# Side-Chain Recognition Between a Minibinder and a TetR-Family Regulator

The target was a TetR-family transcriptional regulator from Thermanaerovibrio.

Target sequence: MSSDAKRAIVSSAREIFARRGYDGASVDAIVKSAGVSKGAFYWHFQSKFDLFRRVMEDEVERIVSHFGETPESGLDVVDVIHADGEGLIRRLFQDGCSLPLWFELVLSAHRGVQGMVDLAEALRMRVKEDMRDRLSRARLDLADRGLEDLLCVFFDGIMFNVGIWLDLDSALGLWRRGCGALVGGADRG

Starting binder sequence: SSEEVRQVALDLAAVAQAVDNAIADGIKFEADLREAERHLLEDMEELQEMLDASTDPEERRIIEAALREGRRSYEEQFPRAYRLLRQ

All structures and outcomes described here were computed from a structural model and, however plausible, have not been verified by measurement.

## 1. D32H and E35I

Consider D32H and E35I: together they were predicted to hurt binding severely relative to the starting design, the initial reference. In the binder's second helix, Asp32 had hydrogen-bonded to target Tyr22 and formed a salt bridge with target Lys48, while Glu35 had hydrogen-bonded to the backbone of target Val27 and Asp28. The candidate could not be placed reliably, probably because neither histidine nor isoleucine could stand in for a carboxylate.

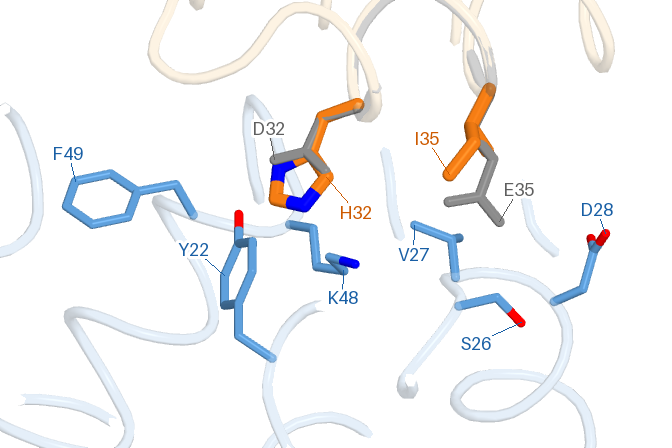
D32H and E35I overlaid on the reference pose, with old side chains gray, new ones orange, and target residues, including Tyr22, Val27, Asp28 and Lys48, blue. Only one of the repeated predictions is pictured each time, with dashes for its possible hydrogen bonds; the description keeps to bonds found in a majority of the models.

## 2. Q7N, K28E and F29K

Once Q7N, K28E and F29K were introduced, the modelled interaction weakened sharply. Binder Gln7 had been peripheral, but loop residue Lys28 had rested against target Phe49, and its neighbour Phe29 among target Tyr22, Phe49, Val113 and Met116. No dependable pose emerged. Putting a charge into that largely nonpolar patch was a plausible cause, though it was not tested alone.

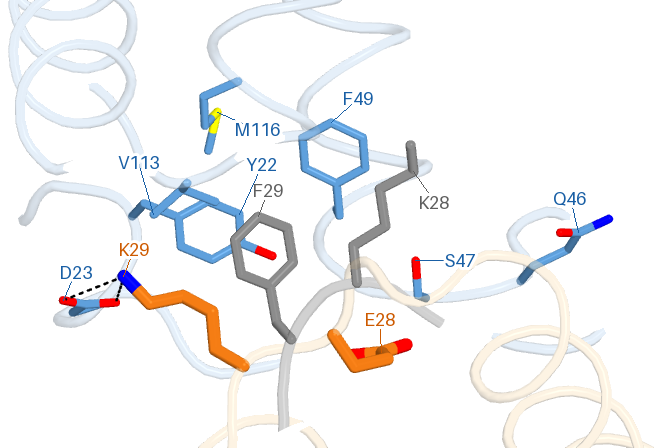
F29K and K28E beside target Tyr22, Phe49, Val113 and Met116.

## 3. S1G, F29Y and D43F

According to the prediction, S1G, F29Y and D43F made the binder far better at holding the target. Binder Tyr29 kept the ring's contacts with target Tyr22 and Val113 but exchanged Phe49 and Met116 for Asp23, a polar neighbour that may have suited its hydroxyl. In the second helix, Phe43 replaced a salt bridge to target Lys38 with packing, presumably against the lysine's hydrocarbon stem. Binder position 1 had no lasting contact in either form. The gain could not be assigned to any one change, and all three passed into the new reference.

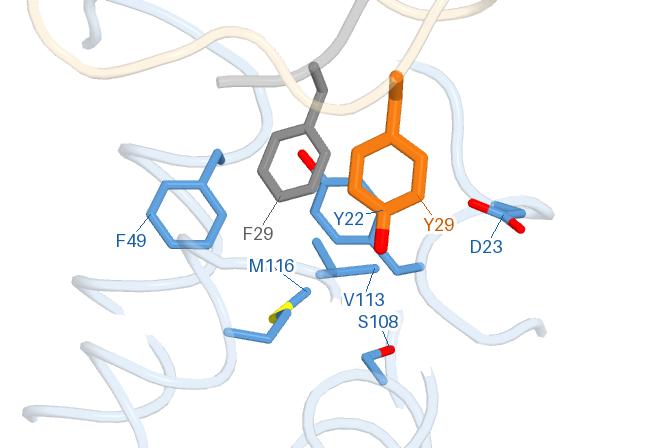
F29Y among target Tyr22, Asp23, Phe49, Val113 and Met116.

## 4. N21Q, R38N and H39L

The helical changes N21Q, R38N and H39L greatly weakened predicted binding, leaving no credible pose. Binder Asn21 had touched target Gln46, and binder Arg38 had paired with target Asp28. Binder His39 had nestled among target Val27, Asp28, Lys38 and Tyr42, hydrogen-bonding to Asp28 and Tyr42. Leucine could supply bulk but not those bonds, so the lost polar contacts were a likely explanation.

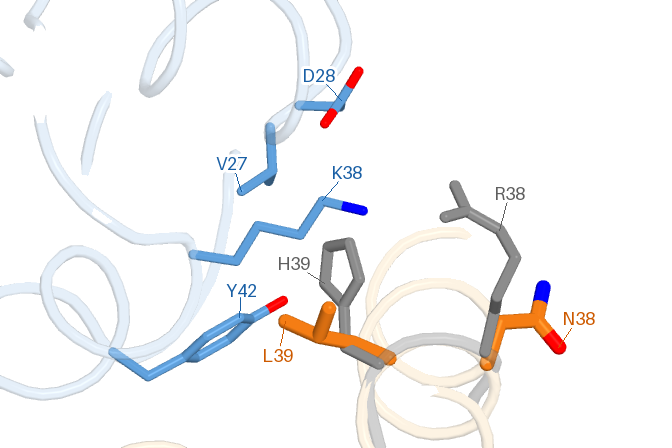
H39L and R38N beside target Val27, Asp28, Lys38 and Tyr42.

## 5. A14P and D32S

Next came A14P and D32S, which hurt computed binding badly. Binder Ala14 had lain against target Tyr42, and proline, lacking a backbone amide hydrogen, may have distorted the first helix. Binder Ser32 had no charge with which to engage target Lys48. Either defect could have explained why no trustworthy complex was found.

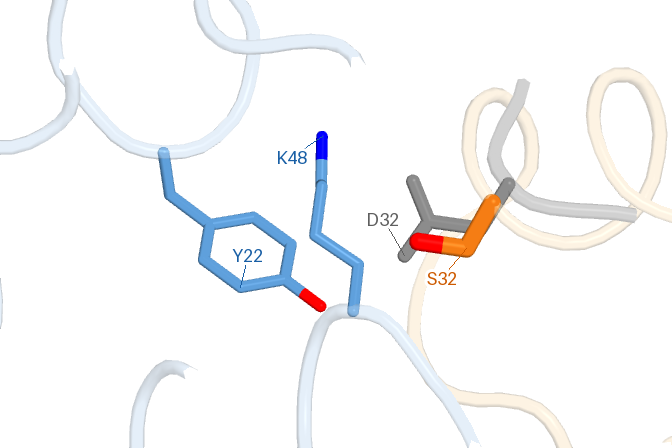
D32S overlaid on the reference pose near target Tyr22 and Lys48.

## 6. D25H and R38K

With D25H and R38K in place, the predicted interaction persisted essentially unaltered, and the reference was retained. Binder Lys38 preserved the arginine's salt bridge to target Asp28, suggesting that either positive side chain would serve. Binder Asp25 had only grazed target Gln46 and Arg53, so little was lost when histidine made no lasting contact.

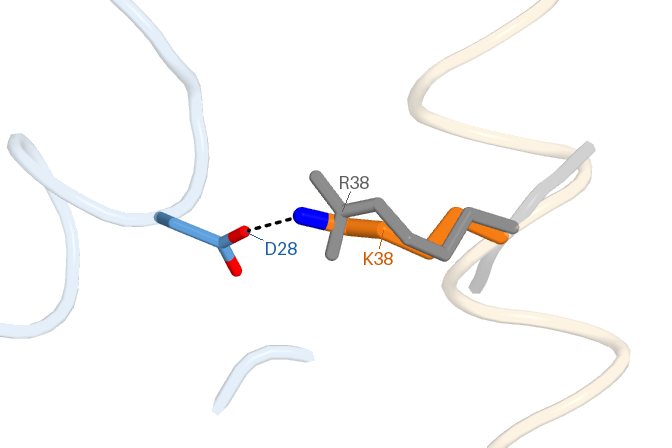
R38K beside target Asp28.

## 7. E35M and E42M

In the model, E35M and E42M made the binder much worse at holding the target. The binder adopted a different pose, with Met35 against target Phe45 and Gln46 instead of Ser26 and Val27. Binder Glu42 had formed a salt bridge with target Lys38, whereas methionine found no steady partner. The glutamates apparently helped set the second helix's position through polar interactions that methionine could not reproduce.

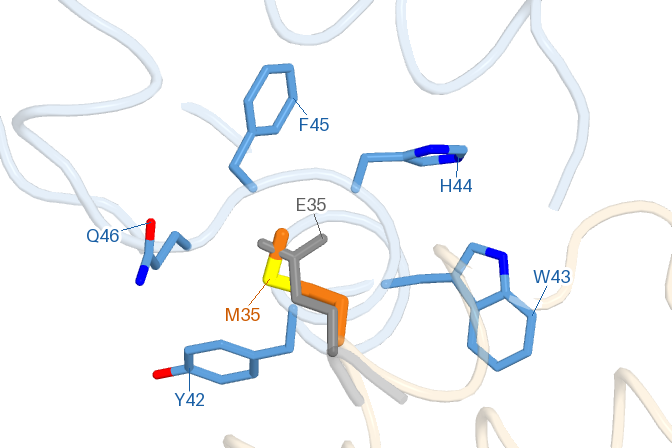
E35M near target Tyr42, Phe45 and Gln46, with the reference overlaid on the candidate's pose.

## 8. D25E, E35K and E42F

Three changes at acidic positions, D25E, E35K and E42F, markedly weakened predicted binding and left the pose uncertain. Binder Lys35 could not accept hydrogen bonds from the target backbone, nor could binder Phe42 form a salt bridge with target Lys38. Those losses seemed likelier causes than lengthening the binder's then peripheral Asp25.

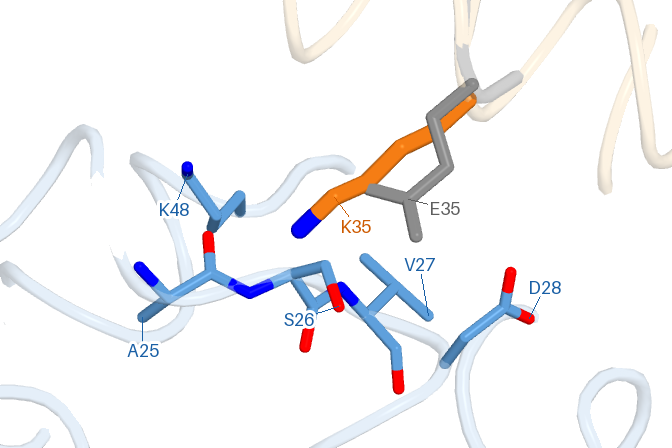
E35K overlaid on the reference pose near target Ser26, Val27, Asp28 and Lys48.

## 9. D32G, H39A and E42R

As for D32G, H39A and E42R, they were expected to hurt binding heavily, and no reliable placement was obtained. Glycine removed the carboxylate that had engaged target Tyr22 and Lys48, alanine removed the ring bonded to target Asp28 and Tyr42, and arginine reversed the charge facing target Lys38. Each could have contributed.

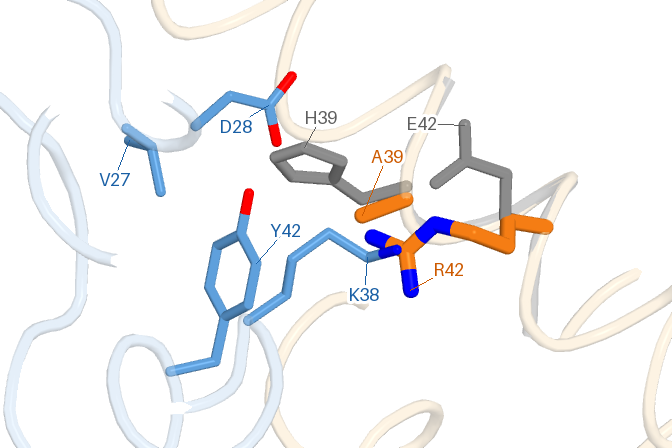
H39A and E42R overlaid on the reference pose near target Val27, Asp28, Lys38 and Tyr42.

## 10. Q17R and R72E

Once Q17R and R72E were introduced, the computed interaction strengthened, and this candidate became the reference. Neither position had been in steady contact before. Now Arg17, in the first helix, merely brushed target Gln46, while Glu72, in the third, remained unengaged.

The gains appeared elsewhere: binder Asn21 hydrogen-bonded to the backbone of target Gln46, and binder Asp25 settled against target Phe49 and formed a backbone-to-backbone hydrogen bond with target Gly115. Binder Leu10 lost contact with target Trp43. The first helix may have seated differently, but the changed residues' own contacts did not explain the improvement.

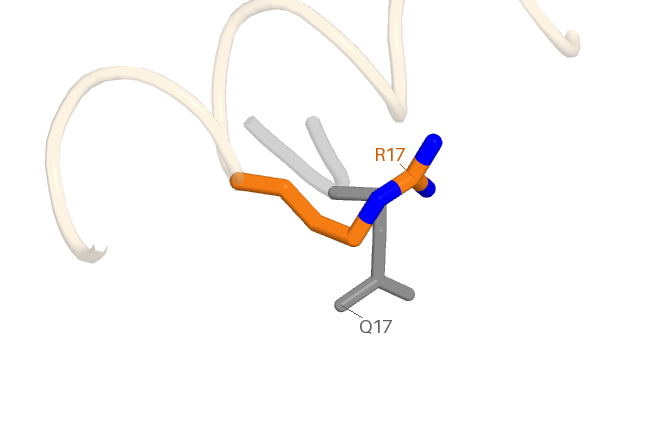
Q17R, with no target residue near enough to be drawn.

## 11. N21D and F43W

According to the prediction, N21D and F43W left the binder far less able to hold the target, with no convincing pose. Binder Asp21 lacked the amide that had probably donated a hydrogen bond to the backbone of target Gln46. Tryptophan may also have been too large for the place binder Phe43 had occupied against target Lys38 and Tyr42.

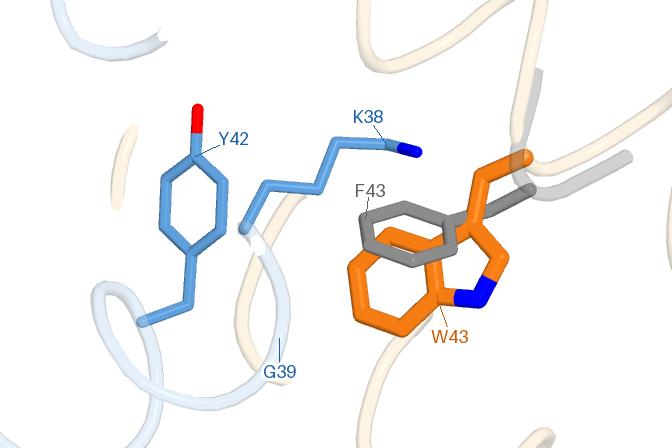
F43W overlaid on the reference pose near target Lys38, Gly39 and Tyr42.

## 12. A18P, D25L and D32E

The interface changes A18P, D25L and D32E greatly weakened modelled binding. Binder Pro18 lost alanine's contacts with target Tyr42 and Ser47. Binder Leu25 only skimmed target Phe49, giving up a salt bridge to target Arg53 and the backbone bond to Gly115. Binder Glu32 still hydrogen-bonded to target Tyr22 but lost the salt bridge to Lys48. Binder Asn21, Gly26 and Ile27 also shed contacts, suggesting that the first helix and adjoining loop had loosened.

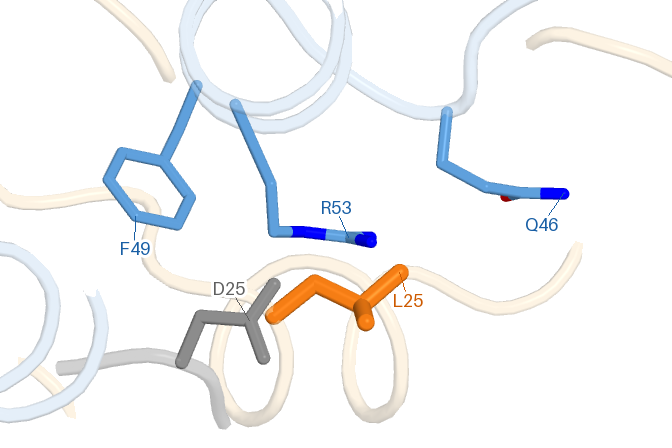
D25L beside target Gln46, Phe49 and Arg53.

## 13. R38H and E46Y

Take R38H and E46Y: the pair was predicted to hurt binding severely, and the pose was unresolved. Binder Glu46 had scarcely reached target Lys38, whereas binder Arg38 had formed a salt bridge with target Asp28. Histidine, shorter and mostly neutral, probably could not maintain that bridge as lysine had, although the bulky tyrosine may also have interfered.

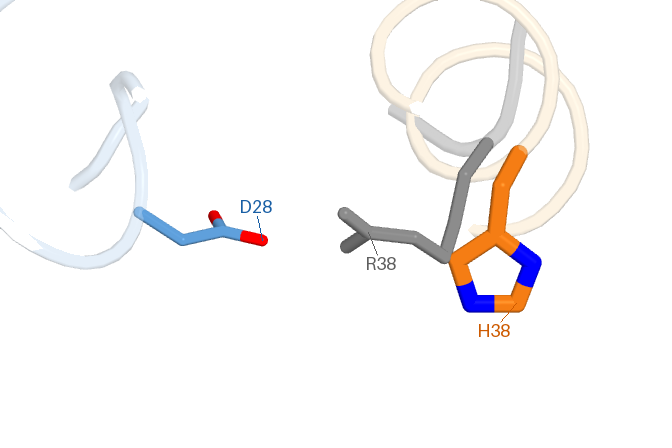
R38H overlaid on the reference pose near target Asp28.

## 14. D25N, A31F and F43N

After D25N, A31F and F43N were introduced, the predicted interaction weakened steeply, and no secure pose remained. Binder Asn25 lacked the charge that had paired with target Arg53, and binder Asn43 lacked the ring that had met target Lys38 and Tyr42. Binder Ala31 had lightly touched target Asp23, so phenylalanine there may have caused crowding.

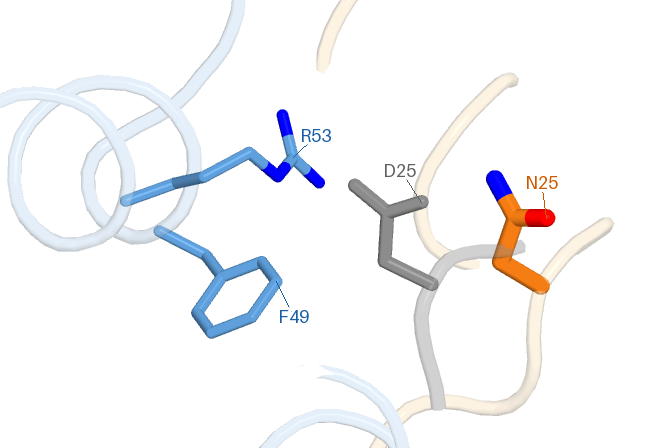
D25N overlaid on the reference pose near target Phe49 and Arg53.

## 15. D25A, Y29F and E42Y

By the model's estimate, D25A, Y29F and E42Y made the binder much worse at holding the target. Binder Phe29 recovered its original nonpolar contacts, but Ala25 disengaged and Tyr42 only grazed target Lys38. The pose shifted, adding contacts with target Tyr42, Trp43 and Gln46 while breaking hydrogen bonds to the backbone of target Gln46 and Gly115. The added packing apparently did not make up for the lost polar interactions.

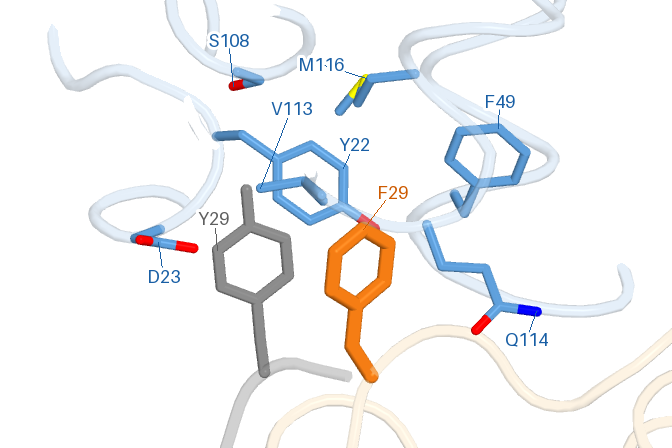
Y29F among target Tyr22, Asp23, Phe49, Val113 and Met116.

## The resulting design and the target's preferences

Candidate 10 was the best overall, carrying S1G, Q17R, F29Y, D43F and R72E. It was predicted to bind far better than the starting design, through a confidently modelled interface.

Final binder sequence: GSEEVRQVALDLAAVARAVDNAIADGIKYEADLREAERHLLEFMEELQEMLDASTDPEERRIIEAALREGRESYEEQFPRAYRLLRQ

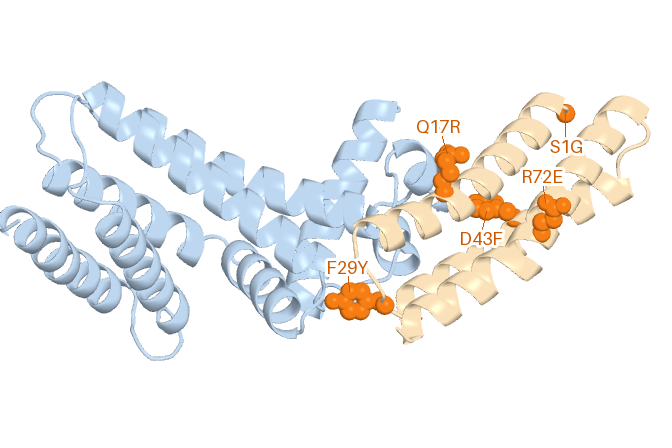
The final complex, with the target pale blue, the binder pale orange and side chains that differ from the start as orange spheres.

Because changes always came in groups, preferences at single positions remained inferences. In the binder's second helix, the predictions favored Asp32 for target Tyr22 and Lys48, Glu35 for the backbone of target Val27 and Asp28, and His39 for target Asp28 and Tyr42. Arginine or lysine at binder position 38 complemented target Asp28, while binder Glu42 and Phe43 offered target Lys38 an opposite charge and a nonpolar surface.

In the first helix, they favored small nonpolar Ala14, Val15 and Ala18 against target Tyr42, and the amide of Asn21 at target Gln46. Binder Asp25, replaceable while peripheral, appeared valuable once it engaged target Phe49, Arg53 and Gly115. In the loop, Gly26 bonded to the target backbone, while nonpolar Ile27 and aromatic Tyr29 covered the patch around target Tyr22.

The predictions disfavored candidates with proline in the first helix, lysine at position 29, or tryptophan or asparagine in place of Phe43. Above all, they favored preserving the polar side chains at binder positions 32, 35, 39 and 42.